Reshaping a minibinder against a DUF3060 domain-containing protein

The binder covers a surface of neighboring β-strands and their adjoining loops on a DUF3060 domain-containing protein from an Alphaproteobacteria bacterium. The surface mixes small residues, exposed aromatic rings and polar side chains, and the 92-residue minibinder meets it with its third and fourth helices.

Target sequence: MARRASVFAAVLAGAAGMTAAAQASVNFAGTNSSFAGDCGGQDASLAGSGNAVTIRGDCRSLQIFGDGNRVLVDMAAGGSIKVYGSNNQVSWSSQGEVEVTTNGPGNTVSRAR

Starting binder sequence: MSLKEKLEKLKNSEPMKEAFKEYEEAKKAGDKDAPAKLMLEIMQLIQEDIKDEEKSDLVHTLMHERVREKGGLSGENAYDAFKYAIEKISQQ

A model of the two together, with the target as the first chain:
Amino acid sequence: MARRASVFAAVLAGAAGMTAAAQASVNFAGTNSSFAGDCGGQDASLAGSGNAVTIRGDCRSLQIFGDGNRVLVDMAAGGSIKVYGSNNQVSWSSQGEVEVTTNGPGNTVSRAR
Amino acid sequence: MSLKEKLEKLKNSEPMKEAFKEYEEAKKAGDKDAPAKLMLEIMQLIQEDIKDEEKSDLVHTLMHERVREKGGLSGENAYDAFKYAIEKISQQ
């Protein structure tokens, strides 16, 4: 018997209007809001400003578009973090190396563990 | 197909049109997160269509430059930023 369809597949089917391609991962959009989630080893995307976001699950990738976000994230070894914005604070943890790219002023992307 | 041609096709695609329709409905409903939701969807559509990571990074970078120039993220600025990126890529 196949295990229950992953949260990834079920989420996409149940949220047909959100059809985020192949992602049961974190997709958060907000303003001055907070969010906590689990990317399940997949991708995470954040858009908006002034958000406080915590993401677990050894994410393969993290993309941030916006300003003034504070993010705590568990990254997979070999993963990537990309920041398009200003004044974002990203604290990441990983069992290995993580590639970091920032575009814009005032971003701080640092390893917590 | 060139990056410009892919982006022009994406701009006119059904998923992109649906994204803006959803944005307009959310805006009418007073959803303060509508601009961020639109930007997130545009970023994801670009990433899905443009498989080359360096090229998609370029598009996202250009979009951010434009959003910043225009004083921050709004729904109108998100679409303007996408059009701006296409225009910049078409130049030398």
């Amino acid at each position: 018997m196949a295990r229950r369809a992953s949260v990834f597949a079920a989420v996409l089917a149940g949220a047909a209007g959100m059809t985020a391609a192949a992602q049961a991962s974190v997709n958060f959009a907000g303003t001055n809001s907070s969010f906590a989630g689990d990317c399940g080893g997949q991708d995470a995307s954040l858009a908006g400003s002034g958000n406080a976001v915590t993401i677990r699950g050894d994410c393969r990738s993290l993309q941030i578009f916006g300003d003034g976000n504070r993010v705590l994230v568990d990254m997979a070894a070999g993963g990537s973090i990309k920041v398009y914005g200003s004044n974002n604070q990203v604290s990441w943890s990983s069992q290995g190396e993580v590639e970091v790219t920032t575009n814009g002023p005032g971003n701080t992307v640092s390893r917590a563990r | 197909m060139s990056l410009k041609e892919k982006l022009e096709k994406l701009k006119n695609s059904e998923p992109m049109k649906e994204a803006f329709k959803e944005y307009e409905e959310a805006k009418k409903a007073g959803d303060k997160d509508a601009p961020a939701k639109l930007m997130l969807e545009i970023m994801q559509l670009i990433q899905e269509d443009i498989k080359d990571e360096e090229k998609s990074d370029l598009v996202h970078t250009l979009m951010h430059e434009r959003v910043r120039e225009k004083g921050g993220l709004s729904g109108e600025n998100a679409y303007d930023a996408f059009k701006y990126a296409i225009e910049k890529i078409s130049q030398q």

All structures and binding effects here come from computation, and none has been checked by experiment. Each design adds a mutation to the baseline, the best binder so far, and is compared with it.

The first design, Glu22Asp, leaves predicted binding about the same. Neither side chain at this helix 2 position keeps a consistent hold on the target. Elsewhere, binder Ala36 and Leu40 gain contacts while Asp33 loses a hydrogen bond, with no clear net effect.

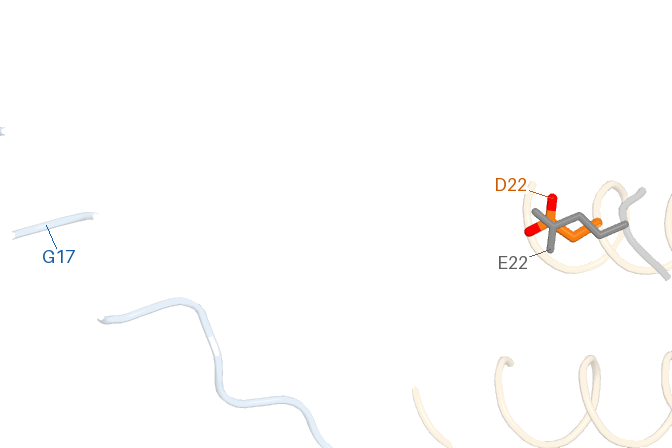
Glu22Asp near target Gly17, with the old side chain in gray, the new one in orange and the target in blue. Here and below, any dashes link polar atoms that lie close in one sampled model; the description keeps to bonds found in a majority of the models.

Glu53Arg, in helix 4, gives a poorer predicted binder. The glutamate forms a salt bridge with target Lys82. Arginine gives that up and brings its positive charge near target Arg60, so an attraction probably becomes a repulsion. Binder Asp57 also loses its hydrogen bond to target Tyr84.

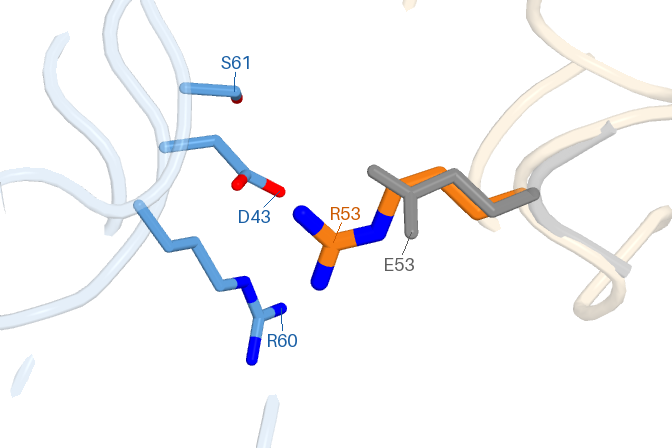
Glu53Arg with target Asp43, Arg60 and Ser61, the old binder overlaid on the new pose.

With Leu40Asn, in helix 3, the design is predicted to bind more weakly. Leucine spreads across target Asn27, Phe28, Ala29, Ser45 and Ala47. Asparagine still touches Ala47 and forms hydrogen bonds to Ser45 and the Phe28 backbone, but covers less of the patch, and binder Asp57 loses its salt bridge. New hydrogen bonds must compete with water, and here they seem a poor trade for broad nonpolar contact.

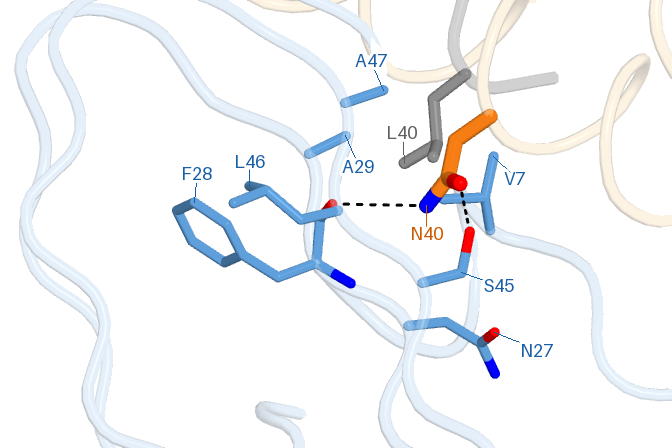
Leu40Asn among target Asn27, Phe28, Ala29, Ser45 and Ala47.

Gln44Asn makes little difference to predicted binding. Both amides hydrogen-bond from helix 3 to target Asn27, which suggests that either length serves. Binder Glu22 and Tyr23 pick up contacts with the target loop carrying Ser6 and Phe8, without evident benefit.

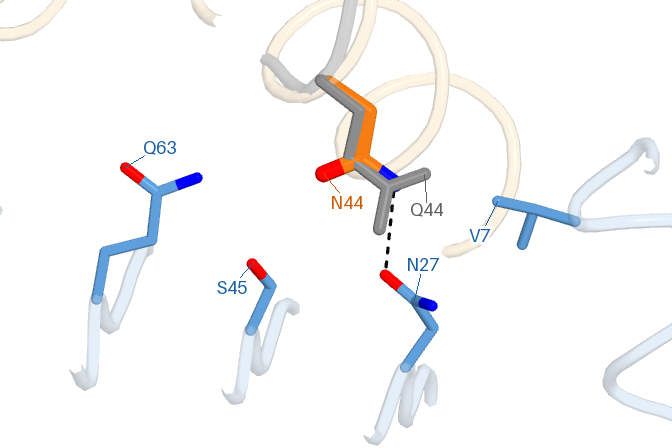
Gln44Asn with target Asn27, Ser45 and Gln63, the old binder overlaid on the new pose.

Met43Tyr, also in helix 3, is a poorer predicted binder. Tyrosine touches target Phe65 just as methionine does, but binder Met39, Met63 and His64 all lose contact with that ring. The bulky, rigid side chain probably displaces neighbors that the flexible methionine accommodates.

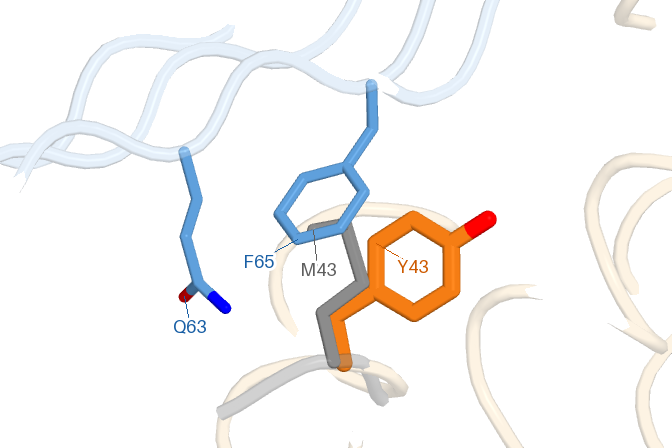
Met43Tyr beside target Gln63 and Phe65.

Predicted binding holds roughly steady with Ala36His. Alanine in helix 3 rests on target Ala29, whereas histidine reaches Ala47 and Gly48. Helix 2 gains contacts with target Ser6 and Phe8, but binder Asp33 loses its hydrogen bond and Leu40 covers less of its patch. The gains and losses may cancel.

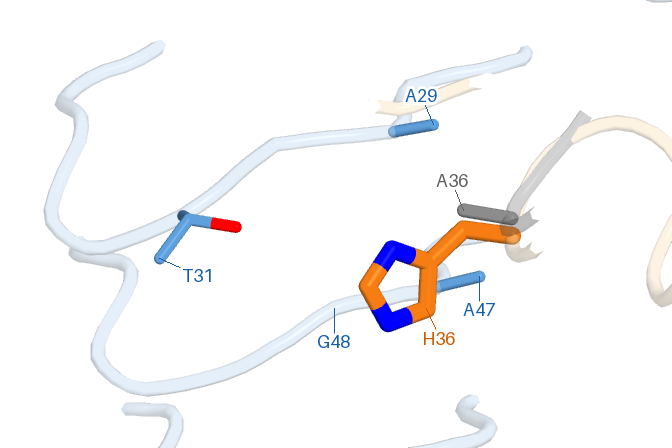
Ala36His with target Ala29, Ala47 and Gly48, the old binder overlaid on the new pose.

The Glu53Met design is predicted to bind more weakly. Methionine still lies against target Lys82 but cannot form the salt bridge, and binder Met63 slips off target Phe65. Together with the arginine result, this suggests that the negative charge matters more than simply touching the lysine.

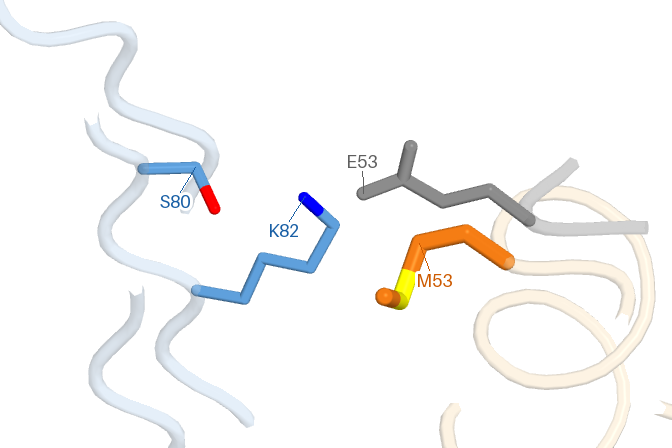
Glu53Met beside target Ser80 and Lys82.

Lys37Met, in helix 3, yields a poorer predicted binder. Both side chains touch target Ala29, and binder Ala36 even gains a contact with target Ala47. The mutation removes a positive charge, but the contacts do not explain the decline.

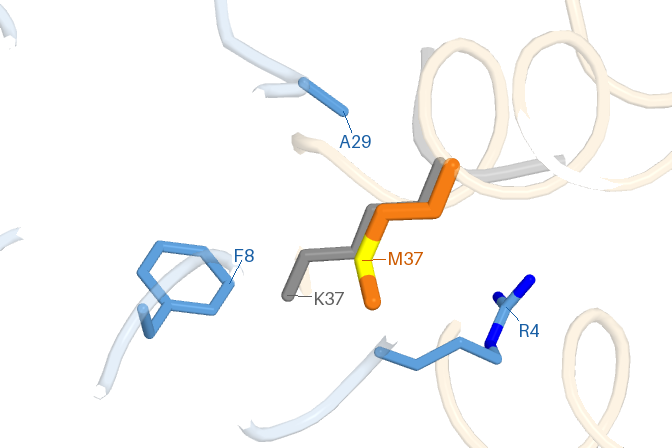
Lys37Met near target Arg4, Phe8 and Ala29.

Asp57Glu, in helix 4, is also predicted to bind more weakly. Aspartate makes both a salt bridge to target Lys82 and a hydrogen bond to Tyr84, while glutamate merely leans on Tyr84. Helix 3 gains some contacts and loses a hydrogen bond, and binder His64 and Arg68 come away from target Tyr84 and Pro105, respectively. The charge is unchanged, so the extra methylene probably carries the carboxylate out of position.

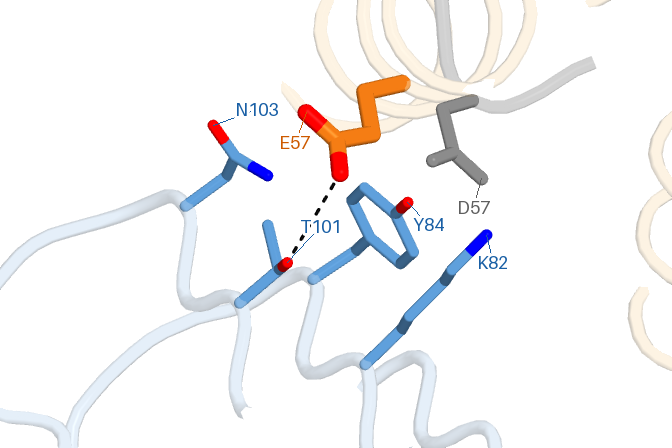
Asp57Glu with target Lys82, Tyr84, Thr101 and Asn103.

Gln47Asn gives a far better predicted binder and becomes the baseline. Both side chains hydrogen-bond from helix 3 to target Gln63. The only new feature, binder Glu53 approaching the similarly charged target Glu99, would normally be unfavorable. A shorter amide may make the same bond with less flexibility to surrender, but the contacts alone do not account for so large a gain.

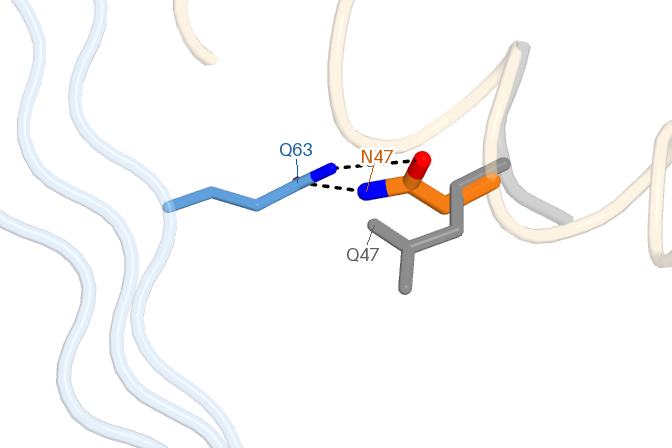
Gln47Asn facing target Gln63.

Against this baseline, Lys37Ala is a poorer predicted binder. Lysine lays its long chain against target Ala29, which alanine only grazes. Lost contact may contribute, but methionine keeps that contact and also falls short. Something else about lysine, perhaps its charged tip, seems to be useful.

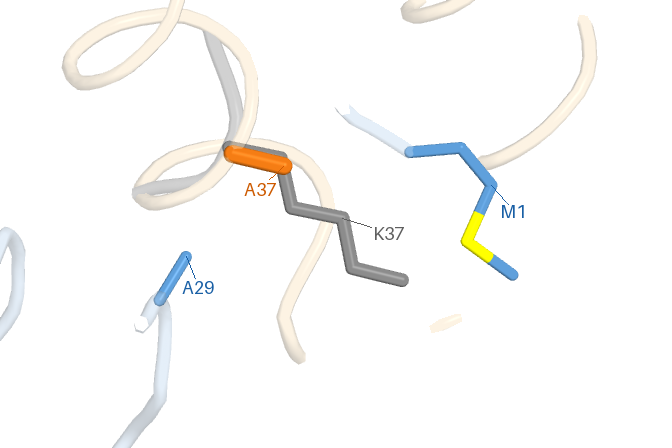
Lys37Ala with target Met1 and Ala29.

Phe20Leu has no appreciable effect on predicted binding. Neither residue at this helix 2 position engages the target consistently, so exchanging one hydrophobic side chain for another appears to leave the interface undisturbed.

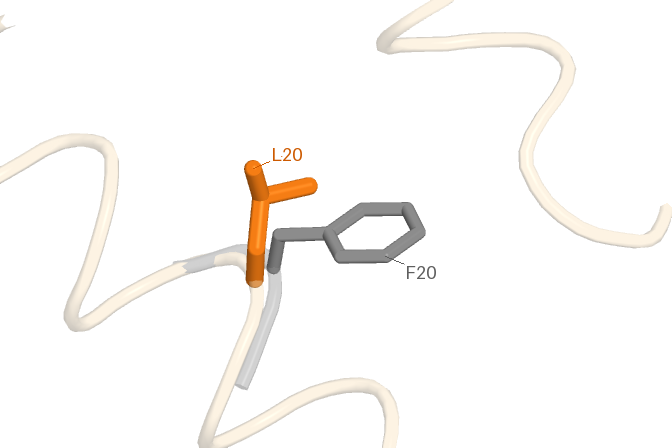
Phe20Leu, with no target residue close enough to draw.

With Arg68Trp, in helix 4, the design is predicted to bind more weakly. Arginine lies against Pro105 in a target loop, while tryptophan settles on target Asp67 and Ser86 instead. Those contacts apparently do not make up for what arginine provides.

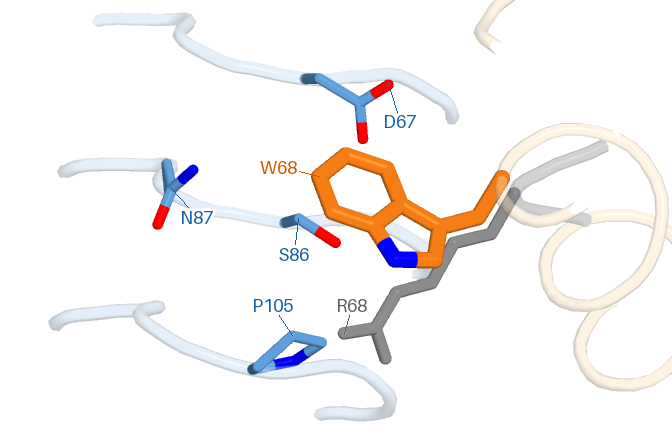
Arg68Trp with target Asp67, Ser86 and Pro105.

Arg68Lys likewise produces a poorer predicted binder. Lysine preserves the charge but only brushes target Ser86 and Pro105. Both replacements loosen the contact with the proline, suggesting that arginine's reach and flat guanidinium group count for more than charge alone.

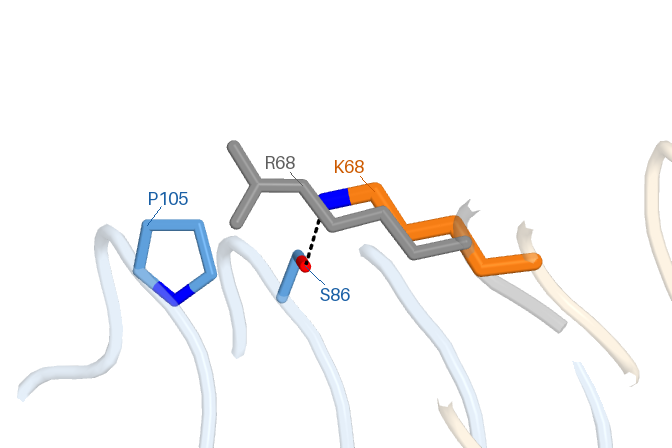
Arg68Lys near target Ser86 and Pro105.

The Asp33Tyr design is predicted to bind far more weakly. Aspartate in helix 3 sits against target Gly30 and hydrogen-bonds to the Thr31 backbone. Tyrosine keeps the Gly30 contact but bonds to target Ser33 instead, while binder Leu40 and Arg68 gain contacts. The lost backbone bond is unlikely to be the whole cause, since it also disappears in designs with unchanged predictions. The ring's bulk or the missing charge may contribute.

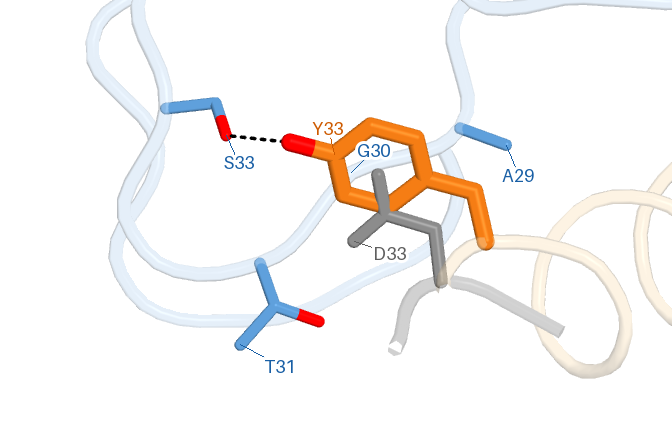
Asp33Tyr with target Ala29, Gly30, Thr31 and Ser33.

His60Phe, in helix 4, is a better predicted binder and becomes the baseline. In the preceding baseline, histidine lies against target Tyr84, whereas phenylalanine covers both Tyr84 and Gln63. The larger, nonpolar ring probably fills this space better, enough to outweigh binder Asp57 losing its close contact with target Lys82.

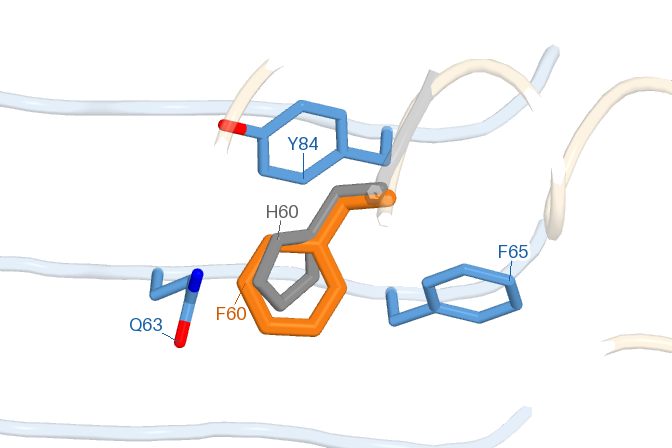
His60Phe among target Gln63, Phe65 and Tyr84.

The best design overall carries Gln47Asn and His60Phe and is a far better predicted binder than the starting sequence. Its interface is modeled with confidence and extends to the target loop containing Ser6, Val7 and Phe8, which binder residues including Glu22, Lys37 and Glu41 contact.

Final binder sequence: MSLKEKLEKLKNSEPMKEAFKEYEEAKKAGDKDAPAKLMLEIMQLINEDIKDEEKSDLVFTLMHERVREKGGLSGENAYDAFKYAIEKISQQ

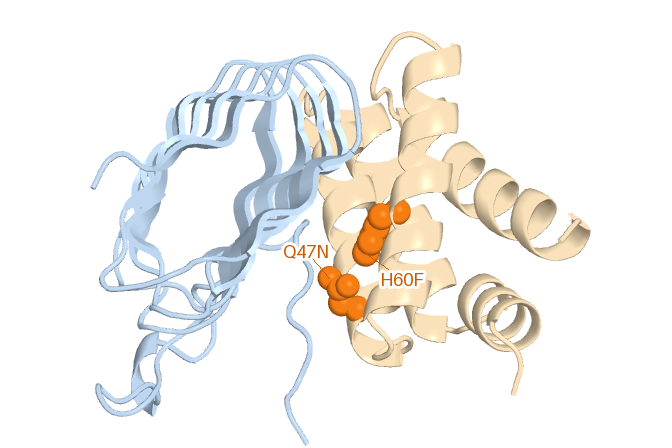
The final complex, with the target in pale blue, the binder in pale orange and the side chains of Gln47Asn and His60Phe as orange spheres.

On this target, the predictions favor well-fitted nonpolar contact across the strands. Binder Leu40 covers the patch around target Ala29 and Ala47, and flexible Met43 shares target Phe65 with binder Met39, Met63, His64 and Val67. Beside target Gln63, the preferred binder residues are a short amide at position 47 and a nonpolar ring at position 60, which also meets target Tyr84.

Around that center, the predictions favor specific charged residues on the binder: Glu53 facing target Lys82, the short Asp57 facing Tyr84, Asp33 at the Thr31 backbone, Lys37 over Ala29 and Arg68 against Pro105. Binder positions 20, 22, 36 and 44 tolerate the substitutions tried. The changes to avoid are bulky rings at 33, 43 or 68, a small polar residue at 40 and loss of the native charge at 37 or 53. Even swaps that preserve charge, at 57 and 68, weaken predicted binding, so side-chain length and shape deserve as much attention as chemical class.